# Side-chain edits in a minibinder against phenylacetyl-CoA epoxidase subunit D

The target, subunit D of bacterial 1,2-phenylacetyl-CoA epoxidase: MDDLTRISEPGAETPAEPQASEPAASTDLRERVIEVLRTCYDPEIPVNIYDLGLIYDIEITAEGAVTVRMTLTAPGCPVAFSLPAEVEAKLRGVEGVTDARVELVWDPPWTPDRMSETARLQLGWW

The starting design, a 68-residue minibinder: PPYYSPRGYYYFLFARIVIRRFRREKRSRRGRRRLIRVIERLLRENIKRSRFFRIMLEYLLEKLRALQ

This is the structural model for those sequences.
């Protein structure tokens, strides 16, 4: 279980290639954005939304405009409006972010396969 | 502290219990058949209690059936 099941750390998405030639400052900002996402939670699940696998895409322009595409574990979640607003507000407080927008997406539907290794460990799942 | 309801936390812990059984019992055909019946019962009894629990149970059930 220990080292043999830890092939890599990336329950987290690594985008393939947004705008190929863009700057390292955008990479640093991306890390700060991810750290903020790790402070946000689905209100029924004690796992942050990044490790839960709810973040499908993070786009950051050269000007620091951030768009996060995310989902919820089910479409009928009562907090569908408050959680995106919380994420937007927190992202706007990040150094280097000039604007932040969260887009809710429903396709593909979330499945437990999207959870990070950290989240799987919290559930006792390998 | 992170925001989650007491019901959500209860069913998160309940999911951990079921996952532990899944890890142990999926290895034999008899264990898989028994666990399928348990999960089907849990779904019927808890269908409206927690969306997370329902999704996790349905996911485990699919994995068990695929192993048959």
């Amino acid at each position: 279980m220990d080292d043999l099941t830890r092939i890599s750390e990336p329950g987290a998405e690594t985008p393939a290639e947004p705008q190929a030639s863009e700057p390292a400052a955008s990479t640093d900002l991306r890390e700060r954005v991810i750290e903020v996402l790790r402070t946000c939670y689905d209100p029924e699940i004690p796992v942050n939304i990044y490790d839960l696998g709810l973040i499908y895409d993070i786009e950051i322009t050269a000007e620091g405009a951030v768009t996060v595409r995310m989902t919820l574990t089910a479409p009928g979640c009562p907090v569908a409006f408050s959680l995106p607003a919380e994420v937007e507000a927190k992202l706007r407080g990040v150094e280097g972010v000039t604007d932040a927008r969260v887009e809710l997406v429903w396709d593909p539907p979330w499945t437990p396969d999207r959870m990070s290794e950290t989240a799987r460990l919290q559930l006792g799942w390998w | 502290p992170p925001y989650y309801s007491p019901r959500g936390y209860y069913y998160f812990l309940f999911a951990r219990i079921v996952i532990r059984r899944f890890r142990r019992e999926k290895r034999s055909r008899r264990g898989r058949r028994r666990l399928i019946r348990v999960i089907e019962r849990l779904l019927r009894e808890n269908i409206k209690r927690s969306r997370f629990f329902r999704i996790m149970l349905e996911y485990l059930l699919e994995k068990l059936r695929a192993l048959q």

The site includes a target loop from Tyr41 to Val47, a neighboring loop around Thr73, and a largely hydrophobic stretch from Trp110 to Trp126. The binder meets it with its N-terminal loop and helices 1 and 3. All structures and binding outcomes here are computational estimates, and none has been measured.

Each trial edits the running best, and its edits are carried forward only if they improve on it.

## Trial 1: S5E and K63L

The binder's loop residue Ser5 shares a backbone hydrogen bond with target Pro43, while Lys63, in helix 3, grazes target Asp113. Following these edits, the target is predicted to be bound worse than by the starting design. The variant cannot be placed reliably, so no contacts explain the loss.

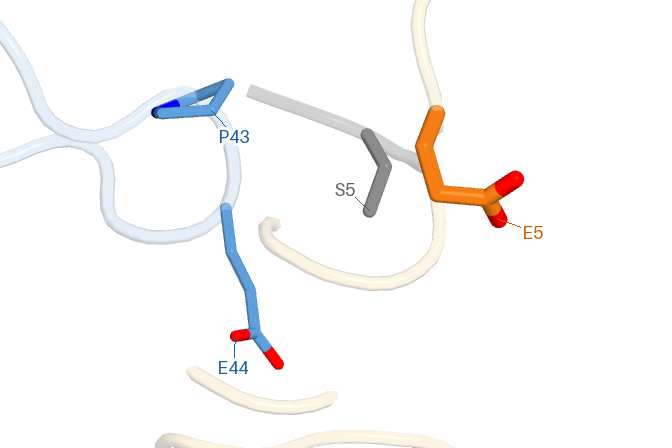
S5E beside target Pro43 and Glu44, with the old side chain gray, the new one orange and target residues blue. In every panel, a dashed line is a polar contact in that particular model; the description keeps to bonds found in a majority of the models.

## Trial 2: Y4L and R16M

Binder Tyr4 rests against target Pro43 and Pro46, sharing a backbone hydrogen bond with the former. Arg16, in helix 1, bonds to the backbone of target Gln122 and touches Leu123. With both edits, the modelled binder appears to bind far less tightly. No dependable pose emerges, and either edit could be responsible.

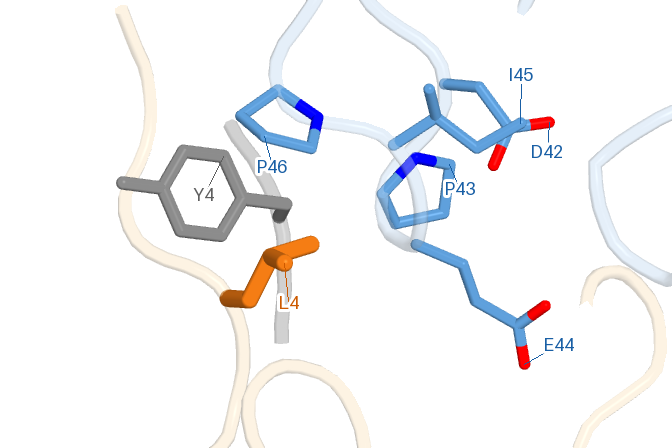
Y4L beside target Asp42 through Pro46.

## Trial 3: Y4V and S50N

Binder Tyr4, on target Pro43 and Pro46, now changes alongside Ser50, a loop residue without a lasting contact. Taken together, the edits are predicted to favor binding strongly, and both are kept. Val4 gives up the backbone bond but lies against target Tyr41, Pro43, Ile45 and Pro46, while Asn50 brushes target Glu44. Binder Ser5 adds a bond to Pro43's backbone, and Phe12 leaves target Ile45. Compact valine may fit this loop better, though its share is not isolated.

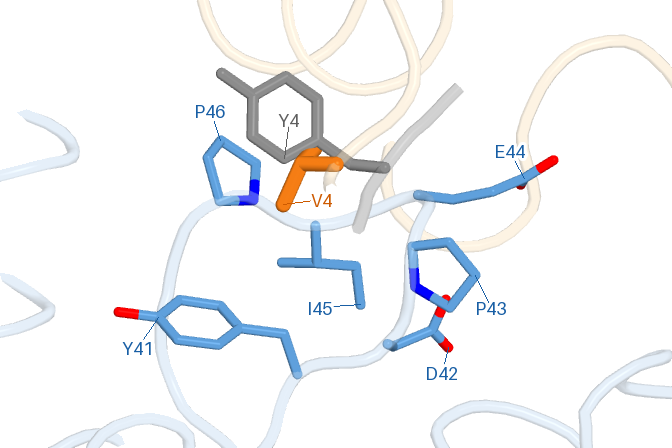
Y4V beside target Tyr41 through Pro46.

## Trial 4: Y3V and Y59A

Binder Tyr3 touches target Pro43. Tyr59, in helix 3, lies across target Pro112, Asp113 and Trp125 and hydrogen-bonds to the aspartate. Against the running best, the edits are predicted to leave a poorer binder. Val3 scarcely reaches Pro43, and Ala59 retains only Trp125, so the smaller side chains probably leave useful surface uncovered.

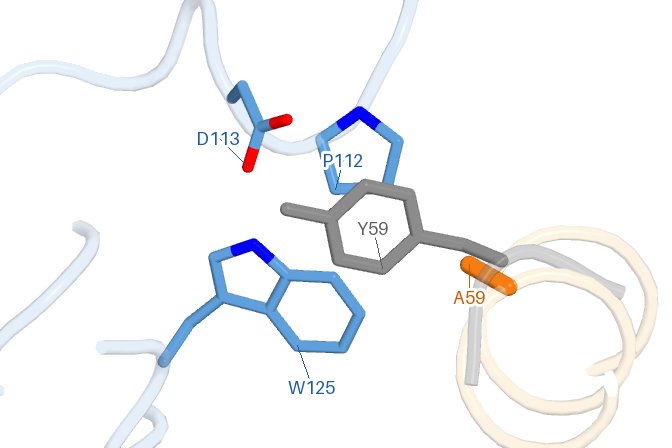
Y59A beside target Pro112, Asp113 and Trp125.

## Trial 5: L13E and F14L

The change falls on binder Leu13 and Phe14, helix 1 residues with no persistent target contact. The computed effect is a tighter hold, and both edits are carried forward. Neither new residue engages the target, although binder Met56 gains contact with target Met115. The contacts offer no direct explanation.

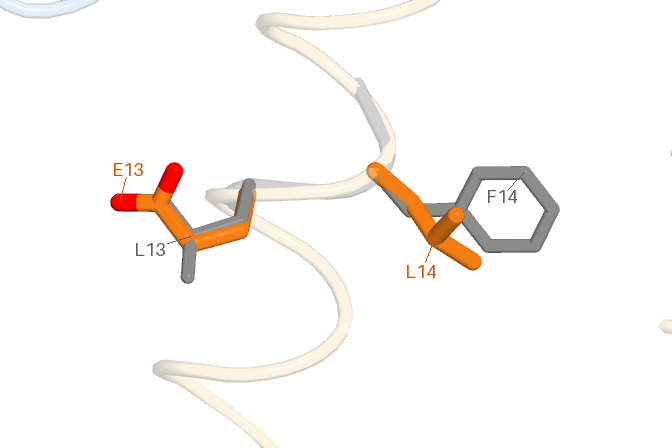
L13E and F14L, with no target residue near enough to be drawn.

## Trial 6: F12M and I55L

In helix 1, binder Phe12 spans target Pro46, Val47, Gln122 and Leu123. In helix 3, Ile55 meets target Thr73, Trp110 and Pro112. Following the edits, the target is expected to be bound far worse than by the running best. Met12 keeps only Pro46, and Leu55 only Thr73. Both remain hydrophobic, which suggests that bridging separate target segments also depends on shape.

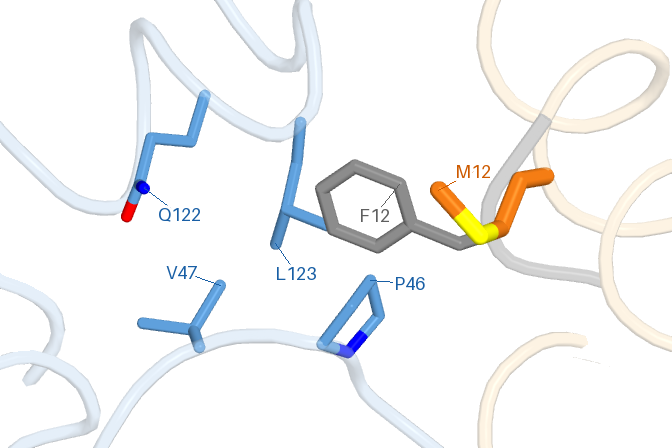
F12M beside target Pro46, Val47, Gln122 and Leu123.

## Trial 7: P2M and F12Y

Binder Pro2 sits on target Tyr41, and Phe12 links target Pro46 and Val47 with Gln122 and Leu123. With these edits, the binder is predicted to bind less tightly. Yet Met2 adds target Cys40, Leu83 and Glu86, and Tyr12 hydrogen-bonds to Gln122's backbone. These gains do not explain the result, though burying a hydroxyl may cost more than its bond returns.

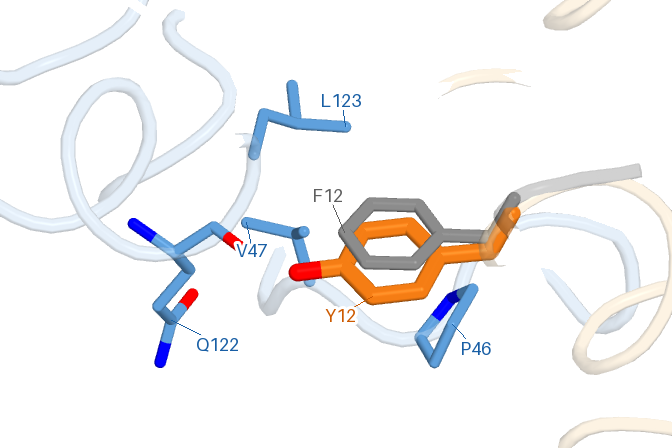
F12Y beside target Pro46, Val47, Gln122 and Leu123.

## Trial 8: S5T, G8A, A15L and V38Y

Binder Ser5 hydrogen-bonds to target Pro43. In helix 1, Gly8 skims target Pro43, Glu44 and Pro46, and Ala15 just reaches target Leu123. Val38, in helix 2, has no stable contact. As a group, the edits appear to favor binding in the model, and all are kept.

Thr5 preserves the backbone-to-backbone bond, Ala8 settles against Glu44, Leu15 rests on Leu123, and Tyr38 stays off the interface. Binder Arg51 gains a backbone hydrogen bond to Glu44, while helix 3 sheds some packing. The added nonpolar bulk at positions 8 and 15 plausibly fills gaps, but no single edit can be credited.

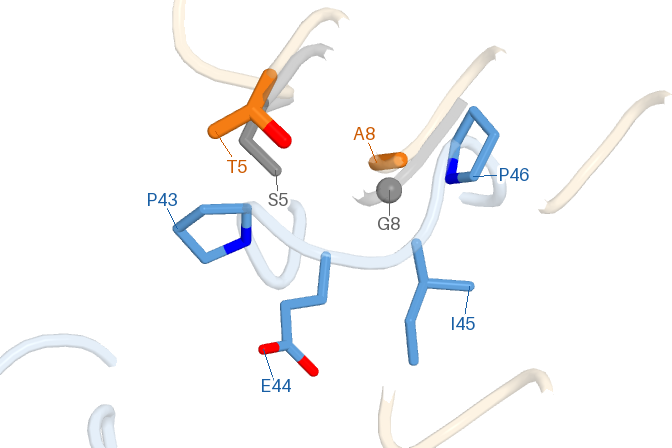
G8A and S5T beside target Pro43 through Pro46.

## Trial 9: P1M, A8Y, R23W and L60W

Binder Pro1, Ala8, Arg23 (helix 1) and Leu60 (helix 3) touch target Tyr41, Glu44, Trp126 and Trp125, respectively. Against the running best, the edits are predicted to leave a much poorer binder. Met1 hardly reaches Tyr41 and Trp60 stays on Trp125, while Tyr8 and Trp23 add hydrogen bonds to the target backbone. However, binder Val4 loses its packing and Thr5 its backbone bond, so bulky Tyr8 may displace the N-terminal loop.

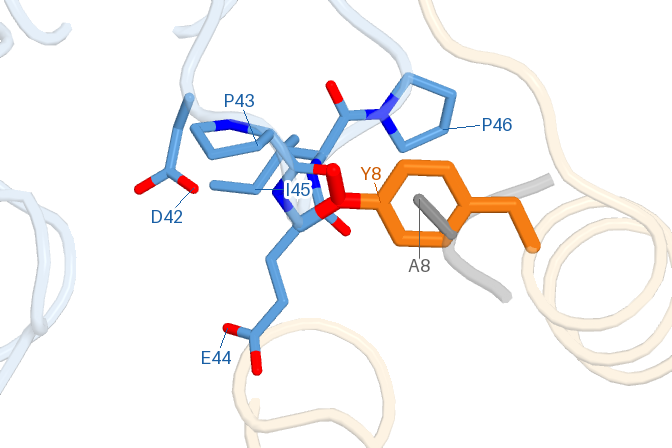
A8Y beside target Asp42 through Pro46.

## Trial 10: Y3R, V4L, A8Y and F52V

Binder Tyr3 now hydrogen-bonds to target Tyr41 and Glu86, Val4 touches target Tyr41 and Pro46, and Ala8 meets target Glu44. Phe52, in helix 3, contacts target Ile45, Leu52 and Trp110. The computed effect of changing them is a far looser hold. Arg3 and Leu4 disengage, and Val52 loses Leu52 and Trp110. Tyr8 again bonds to the target backbone while binder Thr5 loses its bond, consistent with crowding, although the other edits may contribute.

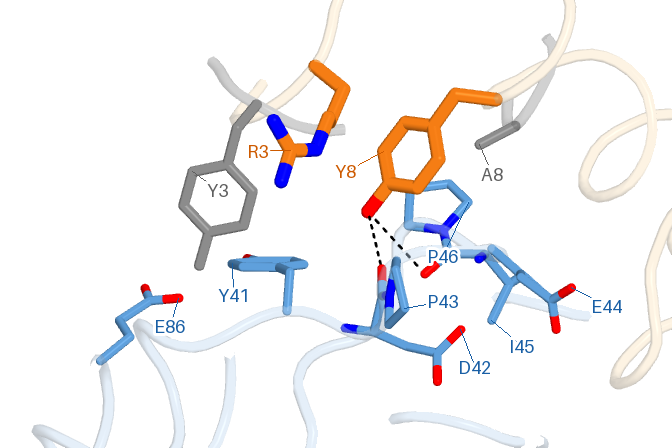
A8Y and Y3R beside target Tyr41 through Pro46 and Glu86.

## Trial 11: V4A, I19V, R51N and L60Q

Binder Val4 rests on target Tyr41 and Pro46, Ile19 (helix 1) on target Leu123 and Trp125, and Leu60 on that same tryptophan. Arg51 (helix 3) forms a salt bridge with target Glu44 and lies along Cys77 and Pro78. Following the edits, the target is expected to be bound far worse. Ala4 loses Tyr41, Val19 trades Leu123 for target Trp126, Asn51 touches only target Ala74, and Gln60 comes away. Lost charge pairing and reduced hydrophobic cover are both plausible causes.

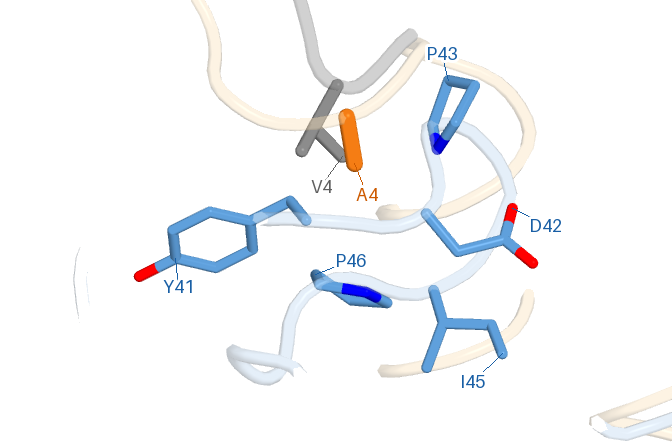
V4A beside target Tyr41, Asp42, Pro43, Ile45 and Pro46.

## Trial 12: M56E and L60A

In helix 3, binder Met56 nestles among target Pro112, Met115 and Trp125, and Leu60 also touches Trp125. With these edits, the modelled binder appears to bind far less tightly. Its placement is too uncertain to assign contacts, but adding a charge and removing bulk would probably suit this nonpolar patch poorly.

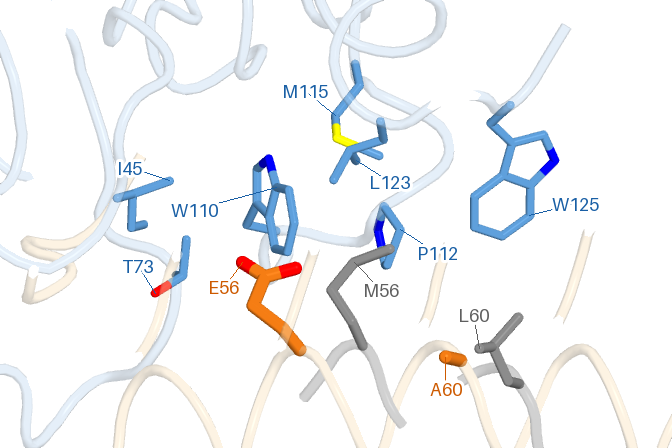
M56E and L60A, with the variant laid onto the earlier design's pose, near target residues including Pro112, Met115 and Trp125.

## Trial 13: V4Y and Y59K

Binder Val4 contacts target Tyr41 and Pro46, while Tyr59 covers target Pro112 and Trp125 and bonds to Asp113. Taken together, the edits are predicted to disfavor binding strongly. Tyr4 keeps valine's partners and adds target Pro43, but binder Pro1 leaves Tyr41. Lys59 loses Asp113 despite its complementary charge, suggesting that a flexible cation cannot stand in for the ring and hydroxyl. The two effects cannot be separated.

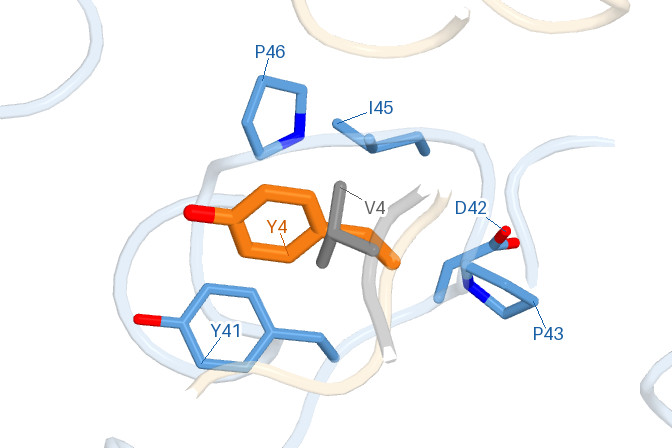
V4Y beside target Tyr41, Asp42, Pro43, Ile45 and Pro46.

## Trial 14: Y9M, N50Q, R51V and Y59E

Binder Tyr9, in helix 1, lies on target Pro46. Asn50 and Arg51 both bond to target Glu44, and Tyr59 to target Asp113. Against the running best, the edits are predicted to leave a much poorer binder. Met9 keeps Pro46 and Gln50 bonds to Glu44, but Val51 forfeits the salt bridge and Glu59 brings a negative charge close to Asp113. Less favorable electrostatics are a likely contributor.

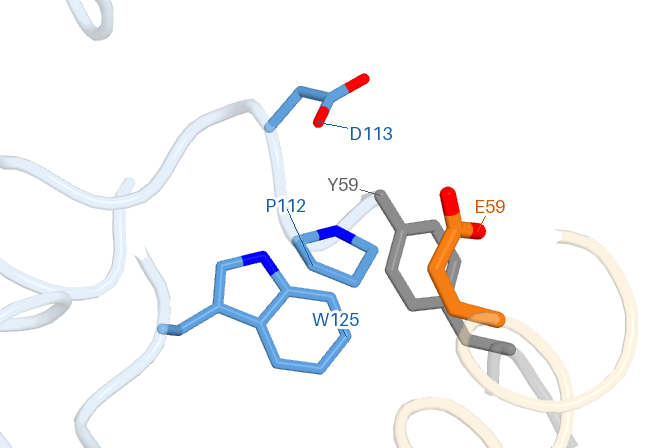
Y59E beside target Pro112, Asp113 and Trp125.

## Trial 15: Y3M, Y9Q, N50R and Y59M

The change replaces binder Tyr3 (on target Tyr41, Pro43 and Glu86), Tyr9 (on Pro46), Asn50 (on Glu44) and Tyr59 (on Pro112, Asp113 and Trp125). The computed hold is far looser. Met3, Gln9 and Arg50 make only glancing contacts, and Met59 loses Asp113. Methionine cannot reproduce tyrosine's hydroxyl bonds, which may account for part of the loss.

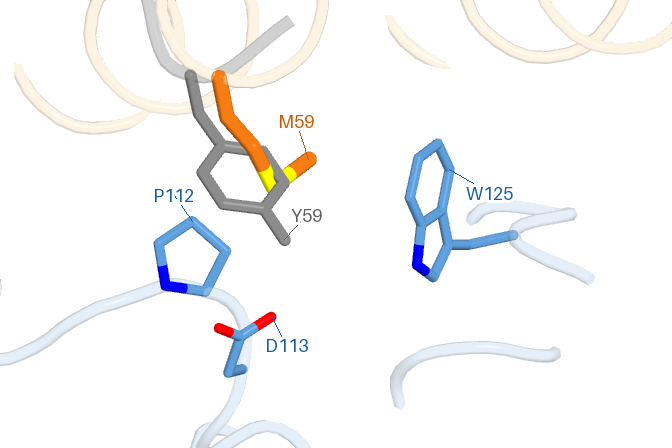
Y59M beside target Pro112, Asp113 and Trp125.

## Trial 16: V4Y, T5Y, A8G and K48H

Binder Val4 touches target Tyr41 and Pro46, Thr5 bonds to target Pro43, and Ala8 meets target Glu44. The binder's loop residue Lys48 has no lasting contact. Following the edits, the target is expected to be bound far worse than by the running best. Tyr4 disengages, Tyr5 touches Pro43 without the backbone bond, Gly8 only skims the surface, and His48 stays clear. Adjacent large rings may keep the loop from seating.

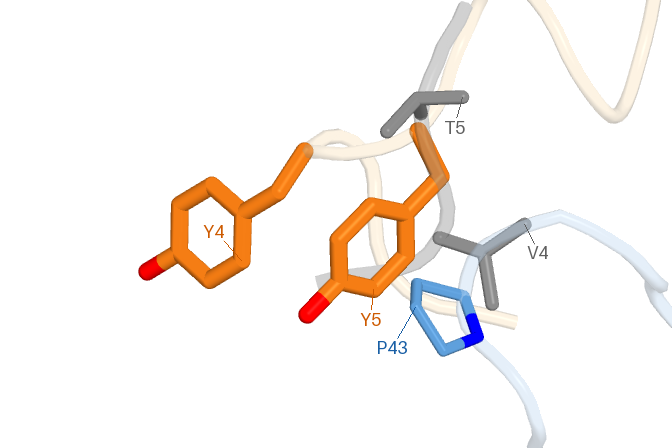
V4Y and T5Y beside target Pro43, with the old binder laid onto the new pose.

## The final design and what the target favors

The overall best is the design from trial 8: PPYVTPRAYYYFELLRIVIRRFRREKRSRRGRRRLIRYIERLLRENIKRNRFFRIMLEYLLEKLRALQ

It carries Y4V, S5T, G8A, L13E, F14L, A15L, V38Y and S50N. Its interface is modelled with confidence, and it is predicted to bind far better than the starting design.

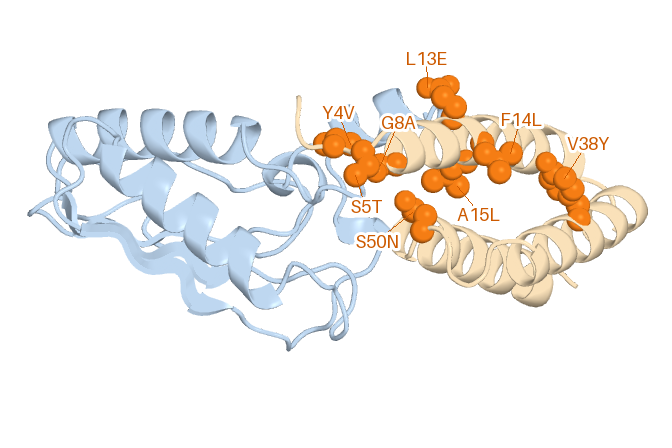
The final complex, with the target pale blue, the binder pale orange and side chains that differ from the start as orange spheres.

Because every trial combines edits, preferences at single positions remain inferences. Along the target's Tyr41 to Val47 loop, the predictions favor a binder with tyrosine at position 3 reaching target Glu86, compact valine at 4, a small residue at 5 that preserves the backbone bond to target Pro43, and alanine at 8. Binder Asn50 and Arg51 supply polar and positively charged partners for target Glu44.

Toward the target's C-terminal stretch, they favor well-fitted hydrophobic side chains: binder Phe12 and Phe52 bridging target segments, Leu15 and Ile19 on target Leu123, Ile55 on nearby target Thr73, and Met56 and Leu60 on target Trp125. Position 59 favors tyrosine, which combines packing with a hydrogen bond to target Asp113.

The predictions disfavor designs with large rings at binder positions 4, 5 or 8, charges at 56 or 59, or replacements for Phe12 and Arg51. They also caution against gaining new hydrogen bonds at the cost of unseating the binder's N-terminal loop.